The target is DNA polymerase subunit beta from Geminocystaceae.

Target sequence: MLLLSHSEIEQRLKISLNQLFDICQQYNIKEMALFGSILRDDFNNKSDIDFLISFQPNTPQGLLTISKLKSHLESLLNYPVDITIKDSLKDGDNWIRRNEILNTAQTIYE

Starting minibinder: SPAAEAEANRQQDSAAEKFRRALAENGGVVGDDAVNQLKRELGAVIKRFGIPRKIVRLIVEQIEKQLTPKFPKAKEYLAKVEDFLLN

This is the structural model for those sequences.
């Protein structure tokens, strides 16, 4: 798997990454990483954008907050967005999926 | 407001956790009582905090995503909950 430059990510997403960084500040995100098809050659205009996210300590991260973040990202990107919380991977039974995500995710904000 | 959002998060998470426990305690299959409890509790939060329909849909989809890997029938149950909350 090849790491994409920020310029290549911006070309695929059709936005400046600074717009994503502003959202990260607004939602108190500690780390945002991309994974899935956005990092591969089969990425296209029907793909979802998969984010792996962790929040700063003491940040509310319940259903309303995650849903508002998802809505905001979808409005910015004009792609369906899927949010995975990094800590939730520790609780999953599917170690193959967990390892694939953690080994392929590319951090874009930290 | 941050306090209102925090409280809405707590109430929604509590409702989802109760539903998750019902699934876990019953081998991933629940009856109408558990589904109706989730409808009522989420409905009350939505009304109290004025949550827009777009966000309601995303909340239900997030609960489904959290539950379906372990409890595949949650997809069917959450479809009923979504229909109730949006219609």
């Amino acid at each position: 798997m090849l790491l994409l430059s920020h310029s290549e990510i911006e070309q695929r997403l059709k936005i400046s990454l600074n717009q994503l960084f502003d959202i990260c500040q607004q939602y108190n995100i500690k780390e945002m990483a991309l994974f899935g098809s956005i990092l591969r050659d089969d990425f296209n205009n029907k793909s979802d954008i998969d984010f792996l996210i962790s929040f700063q300590p003491n940040t509310p991260q319940g259903l309303l907050t995650i849903s508002k973040l998802k809505s905001h990202l979808e409005s910015l990107l004009n792609y369906p967005v899927d949010i995975t919380i990094k800590d939730s991977l520790k609780d999953g039974d599917n170690w193959i999926r967990r390892n694939e995500i953690l080994n392929t995710a590319q951090t874009i904000y930290e | 407001s941050p306090a209102a959002e925090a409280e809405a998060n707590r109430q929604q998470d509590s409702a989802a956790e109760k539903f998750r426990r019902a699934l876990a305690e019953n081998g991933g299959v629940v009856g109408d009582d558990a589904v109706n409890q989730l409808k009522r509790e989420l409905g009350a939060v939505i009304k109290r905090f004025g949550i827009p329909r777009k966000i309601v849909r995303l909340i239900v989809e997030q609960i489904e995503k959290q539950l379906t890997p372990k409890f595949p029938k949650a997809k069917e149950y959450l479809a009923k909950v979504e229909d109730f909350l949006l219609n």

All structures and binding effects described here come from computation, not experiment.

## Mutant 1: N9F

Q: Binder N9, in helix 1, lies against target G62 and hydrogen-bonds to the backbone of L63, L64 and T65 and to the T65 side chain. What does N9F do?

A: Predicted binding is far weaker than for the start, which remains the running best. The model cannot place the mutant reliably, probably because a bulky nonpolar ring cannot supply those hydrogen bonds.

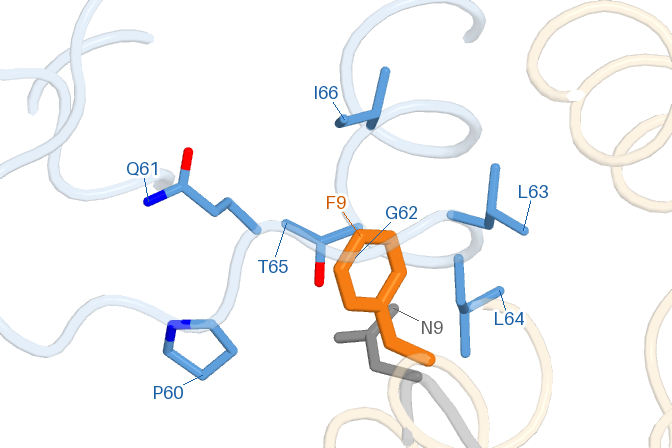
N9F laid onto the starting pose near target G62 to T65, with the old side chain gray, the new one orange and target residues blue. Dashes in these pictures mark polar contacts in a single prediction; the text follows the consensus of the predictions, so the two can differ.

## Mutant 2: Q62V and K65M

Q: In binder helix 3, Q62 touches target L63, while K65 forms a salt bridge with target D82 and a hydrogen bond to the I83 backbone. How do Q62V and K65M fare together?

A: The mutant ranks worse and is dropped. V62 touches target L63 and I66, but M65 keeps only nonpolar contact with D82, and binder I59 leaves target L64. Losing lysine's polar bonds is a plausible cause, though neither edit is isolated.

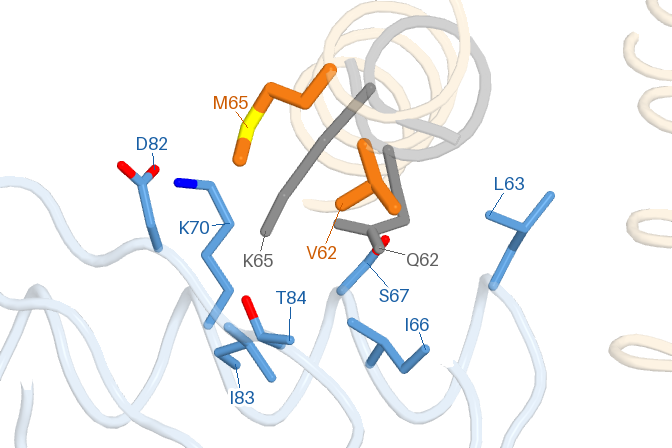
Q62V and K65M with target L63, I66, D82 and I83.

## Mutant 3: I55V and E61Y

Q: Binder I55 rests against target K68, and binder E61 grazes target K70. What follows from I55V with E61Y?

A: The pair is predicted to be very damaging and is discarded. No dependable pose emerges. Valine may cover less of K68's hydrocarbon stem, but the new tyrosine could also be responsible.

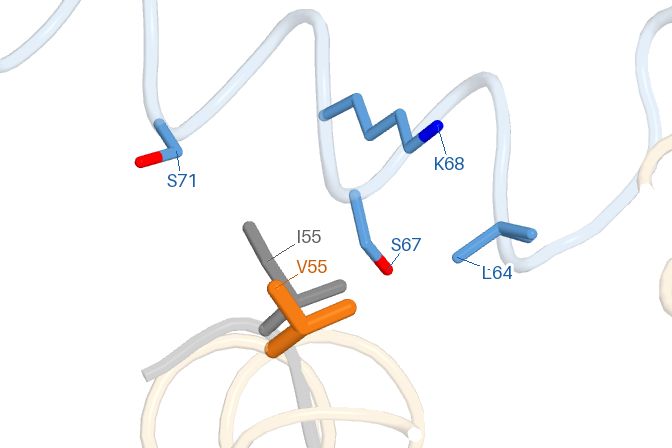
I55V with target L64, S67, K68 and S71.

## Mutant 4: I55S and K70Y

Q: Binder I55 leans on target K68, and the binder's own K70 only brushes target D93. What about I55S with K70Y?

A: This mutant underperforms badly in silico, so the start stays the running best. Its placement is uncertain. Both mutants that shrink I55 do poorly, suggesting that its nonpolar bulk matters, but each also adds a tyrosine.

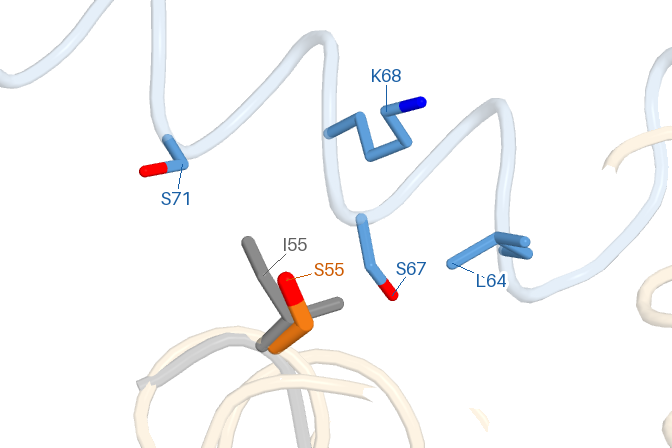
I55S laid onto the starting pose near target L64, S67, K68 and S71.

## Mutant 5: Q62E

Q: Binder Q62 touches target L63. How does Q62E, which adds a negative charge with little change in shape, compare?

A: It is more likely to bind, by the model, and becomes the running best. E62 still touches target L63 and makes no new salt bridge, so the contacts do not explain the gain.

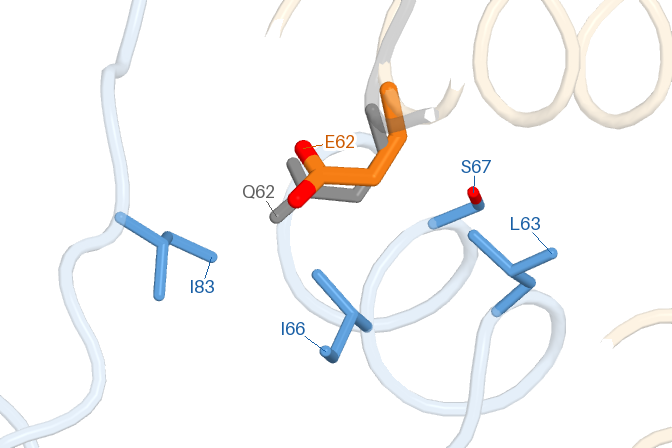
Q62E with target L63, I66, S67 and I83.

## Mutant 6: I63Y

Q: Binder I63, in helix 3, sits against target L63. What is the effect of I63Y?

A: It ranks far worse and is not kept. Y63 still meets target L63, but binder E5 loses target L64 and T65, and binder N9 trades its backbone bond to target L63 for one to G62. Despite a new hydrogen bond from binder L58 to target S67, the larger ring seems to unsettle helix 1.

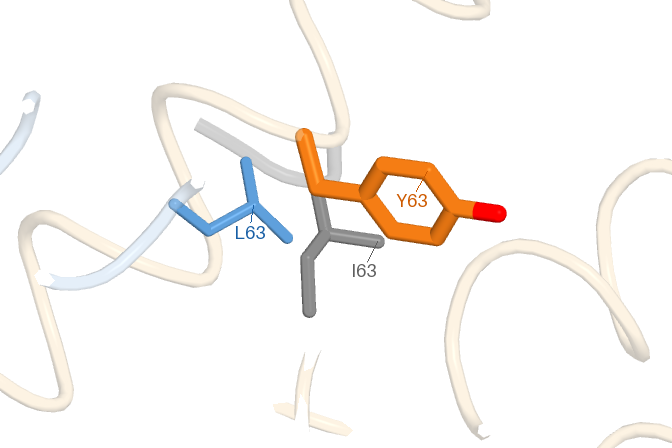
I63Y with target L63.

## Mutant 7: E5D and N9E

Q: Binder E5 touches target L64, hydrogen-bonds to T65 and pairs with the charge of K68. Binder N9 contacts target G62 and L64 and hydrogen-bonds along L63 to T65. How do E5D and N9E fare?

A: The pair outperforms the running best in silico and replaces it. D5 keeps target L64 and K68 but not T65. E9 bonds to the backbone of target G62, L64 and T65 and to the T65 side chain, while binder Q12 and I51 lose contacts. A carboxylate may suit the exposed backbone NH groups where this target helix begins, although this mutant cannot separate the edits.

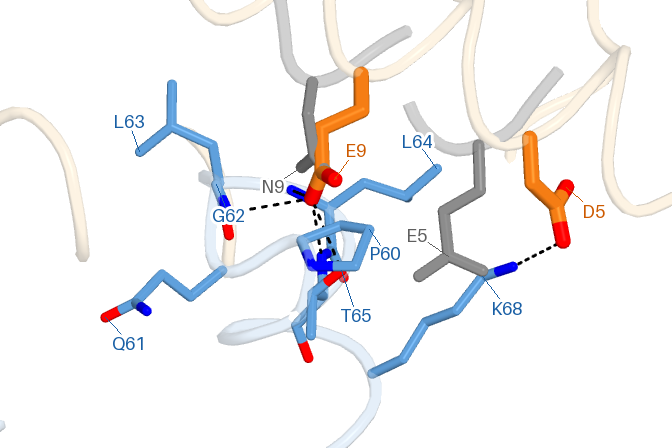
N9E and E5D with target G62 to T65 and K68.

## Mutant 8: K65A and Q66A

Q: Binder K65 bonds to target D82 and the I83 backbone, while binder Q66 skims target L63 and I66. What happens with K65A and Q66A?

A: Predicted binding is much weaker, and the running best stands. The model finds no trustworthy pose. As in mutant 2, losing lysine's bonds to the target strand is a likely factor, but a second edit clouds the attribution.

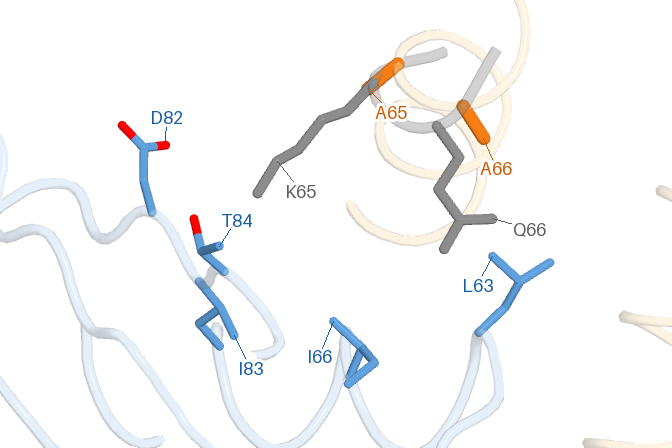
K65A and Q66A with target L63, I66, D82 and I83.

## Mutant 9: E9L

Q: Binder E9 touches target G62 and L64 and hydrogen-bonds to both their backbones and to T65. How does E9L compare?

A: The mutant is far less likely to bind, by the model, and is set aside. It has no reliable placement. Leucine is smaller than the phenylalanine tried earlier, which points to missing hydrogen bonds as the shared problem.

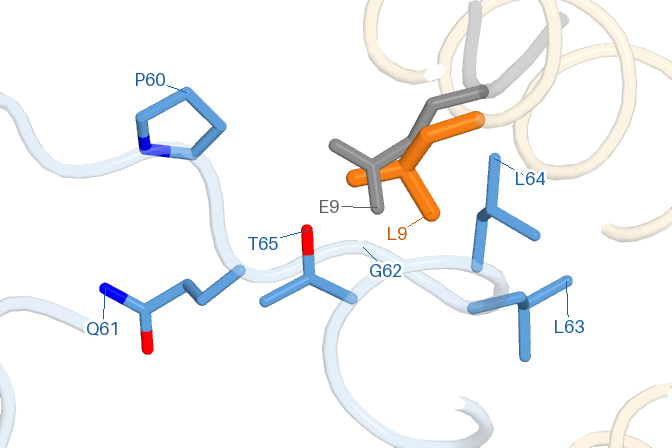
E9L laid onto the running best's pose near target G62 to T65.

## Mutant 10: Q12L

Q: In the running best, binder Q12 of helix 1 makes only glancing contact with target L63 and L64. What does Q12L do?

A: The edit is predicted to be advantageous and is carried forward. L12 nestles against both target leucines, and binder D13 gains contact with target G62. A nonpolar side chain probably covers this greasy patch better than an amide does.

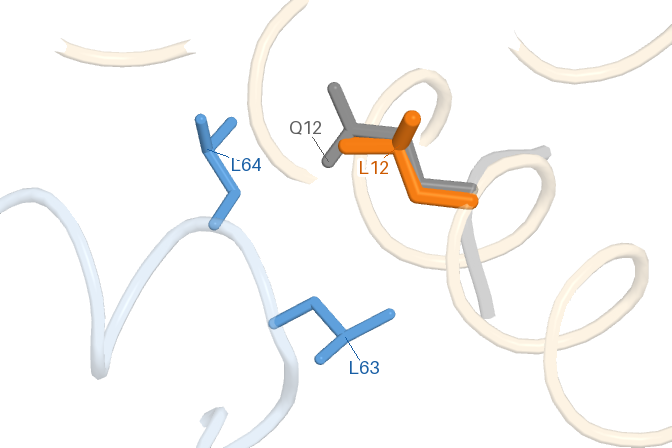
Q12L with target L63 and L64.

## Mutant 11: L12Y

Q: Binder L12 lies against target L63 and L64. What comes of L12Y?

A: It ranks far worse, so L12 stays. The model cannot settle on a pose. Tyrosine's long, rigid, hydroxyl-tipped side chain may not fit the space that leucine fills.

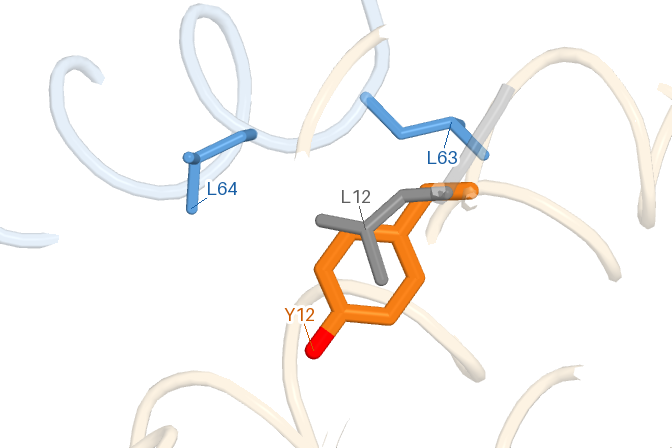
L12Y with target L63 and L64.

## Mutant 12: D13Y and I59Y

Q: Binder D13 touches target G62 and hydrogen-bonds to the L63 backbone, and the backbone of binder I59 bonds to target S67. How do D13Y and I59Y fare?

A: Together they underperform by a wide margin in silico and are dropped. The complex has no dependable arrangement. Either ring could crowd the interface, and losing aspartate's hydrogen bond may add to the cost.

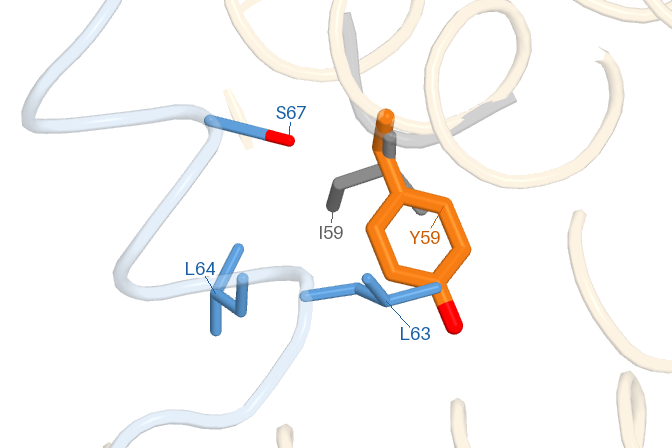
I59Y with target L63, L64 and S67.

## Mutant 13: D5E

Q: Binder D5 touches target L64 and forms a salt bridge with K68. What does D5E, a return to the starting residue, change?

A: The edit is predicted to be tolerated, ranking about the same, and the running best keeps D5. E5 makes the same contacts, so either acid appears to serve. This suggests that N9E supplied the gain in mutant 7.

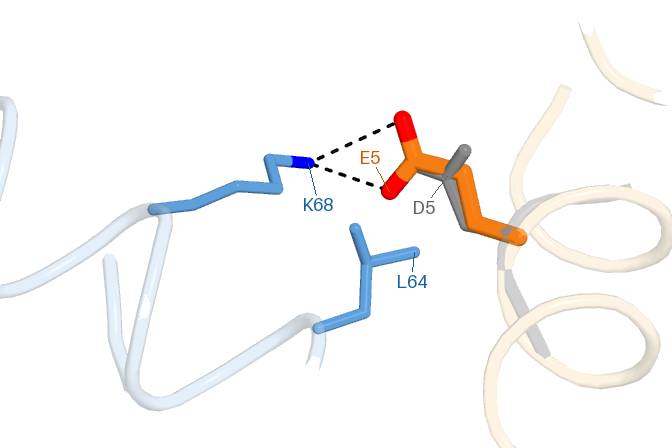
D5E with target L64 and K68.

## Mutant 14: E9T and A16S

Q: Binder E9 hydrogen-bonds to target G62, L64 and T65, while binder A16 just reaches target L63. What is the result of E9T with A16S?

A: Predicted binding is far weaker, and neither edit is kept. T9 only grazes target G62 and L64, with the hydrogen bonds gone, and S16 remains marginal. Threonine is polar but probably too short to reach the backbone, though A16S may contribute.

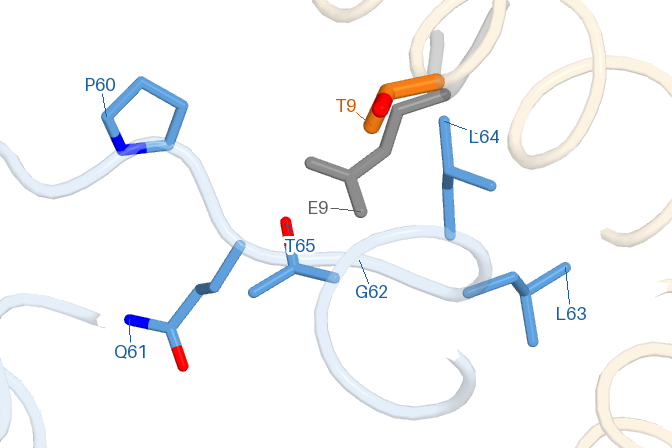
E9T with target G62 to T65.

## Mutant 15: E61D

Q: Binder E61, in helix 3, brushes target K70. How does E61D compare?

A: It ranks about level with the running best, which is retained. D61 has no lasting contact with the target, suggesting that the original light touch contributes little.

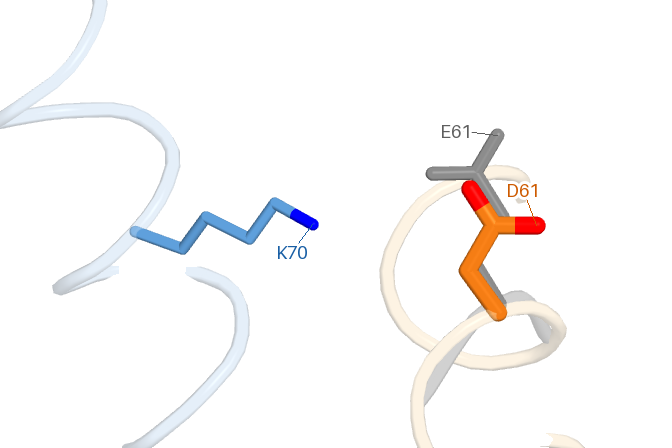
E61D with target K70.

## Mutant 16: D5N and L58R

Q: Binder D5 meets target L64 and K68. Binder L58 lies across target S67, K70 and S71, with its backbone bonded to S67. What do D5N and L58R do?

A: The mutant is much less likely to bind, by the model, and is discarded. N5 loses the salt bridge to target K68, and position 58 loses its backbone bond. R58 keeps the other contacts and pairs with target E74, while binder E61 pairs with target K70. These new salt bridges apparently cannot offset the losses, and either edit may be responsible.

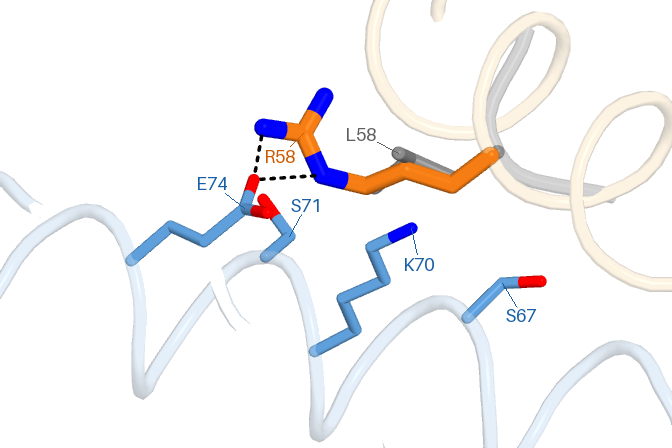
L58R with target S67, K70, S71 and E74.

## Mutant 17: D5N and D13L

Q: Binder D5 touches target L64 and pairs with K68, while binder D13 touches target G62 and bonds to the L63 backbone. How do D5N and D13L fare?

A: The pair is predicted to be highly damaging, leaving the running best unchanged. N5 keeps target L64 but loses the salt bridge, and L13 merely skims target L63. Binder E9 gains a bond to the target L63 backbone, and binder E61 pairs with target K70. Both D5N mutants do poorly, hinting that the charge matters, but that edit is never tested alone.

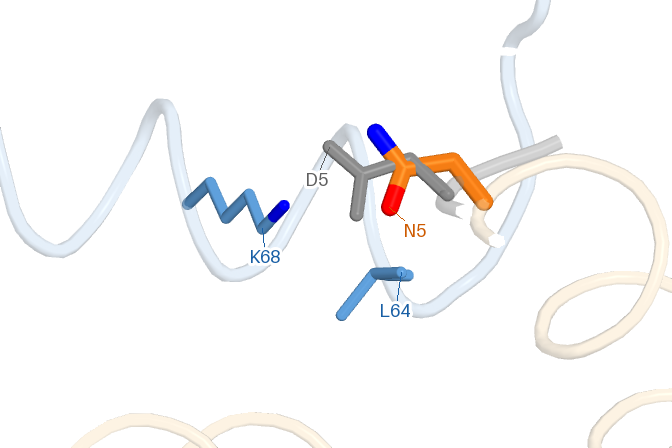
D5N with target L64 and K68.

## What this target wants

The best design overall is mutant 10, carrying E5D, N9E, Q12L and Q62E. It ranks far better than the start, and the model is confident of its interface.

Final sequence: SPAADAEAERQLDSAAEKFRRALAENGGVVGDDAVNQLKRELGAVIKRFGIPRKIVRLIVEEIEKQLTPKFPKAKEYLAKVEDFLLN

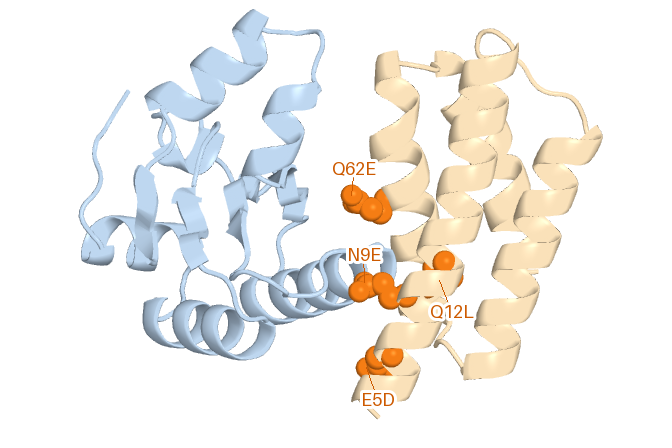
The whole final complex, with the target pale blue, the binder pale orange and side chains that differ from the start as orange spheres.

In binder helix 1, the predictions favor glutamate at position 9, hydrogen-bonding to the target backbone around G62 to T65. They favor leucine at 12, against target L63 and L64, and either acid at 5, opposite target K68. Aspartate at 13 adds a bond to the target L63 backbone.

In binder helix 3, they favor glutamate at 62 and isoleucine at 63, both beside target L63. Binder I55, L58 and I59 lie along the target helix, and K65 reaches target D82 and I83. Keeping these looks prudent, though they are changed only in paired edits. Binder K54 bonds to target S71 and S75 but is untested, and position 61 accepts either acid.

The predictions disfavor nonpolar residues at binder position 9 and tyrosine at 12 or 63. Less certainly, they argue against threonine at 9, shrinking I55, or removing the charges at 5, 13 and 65.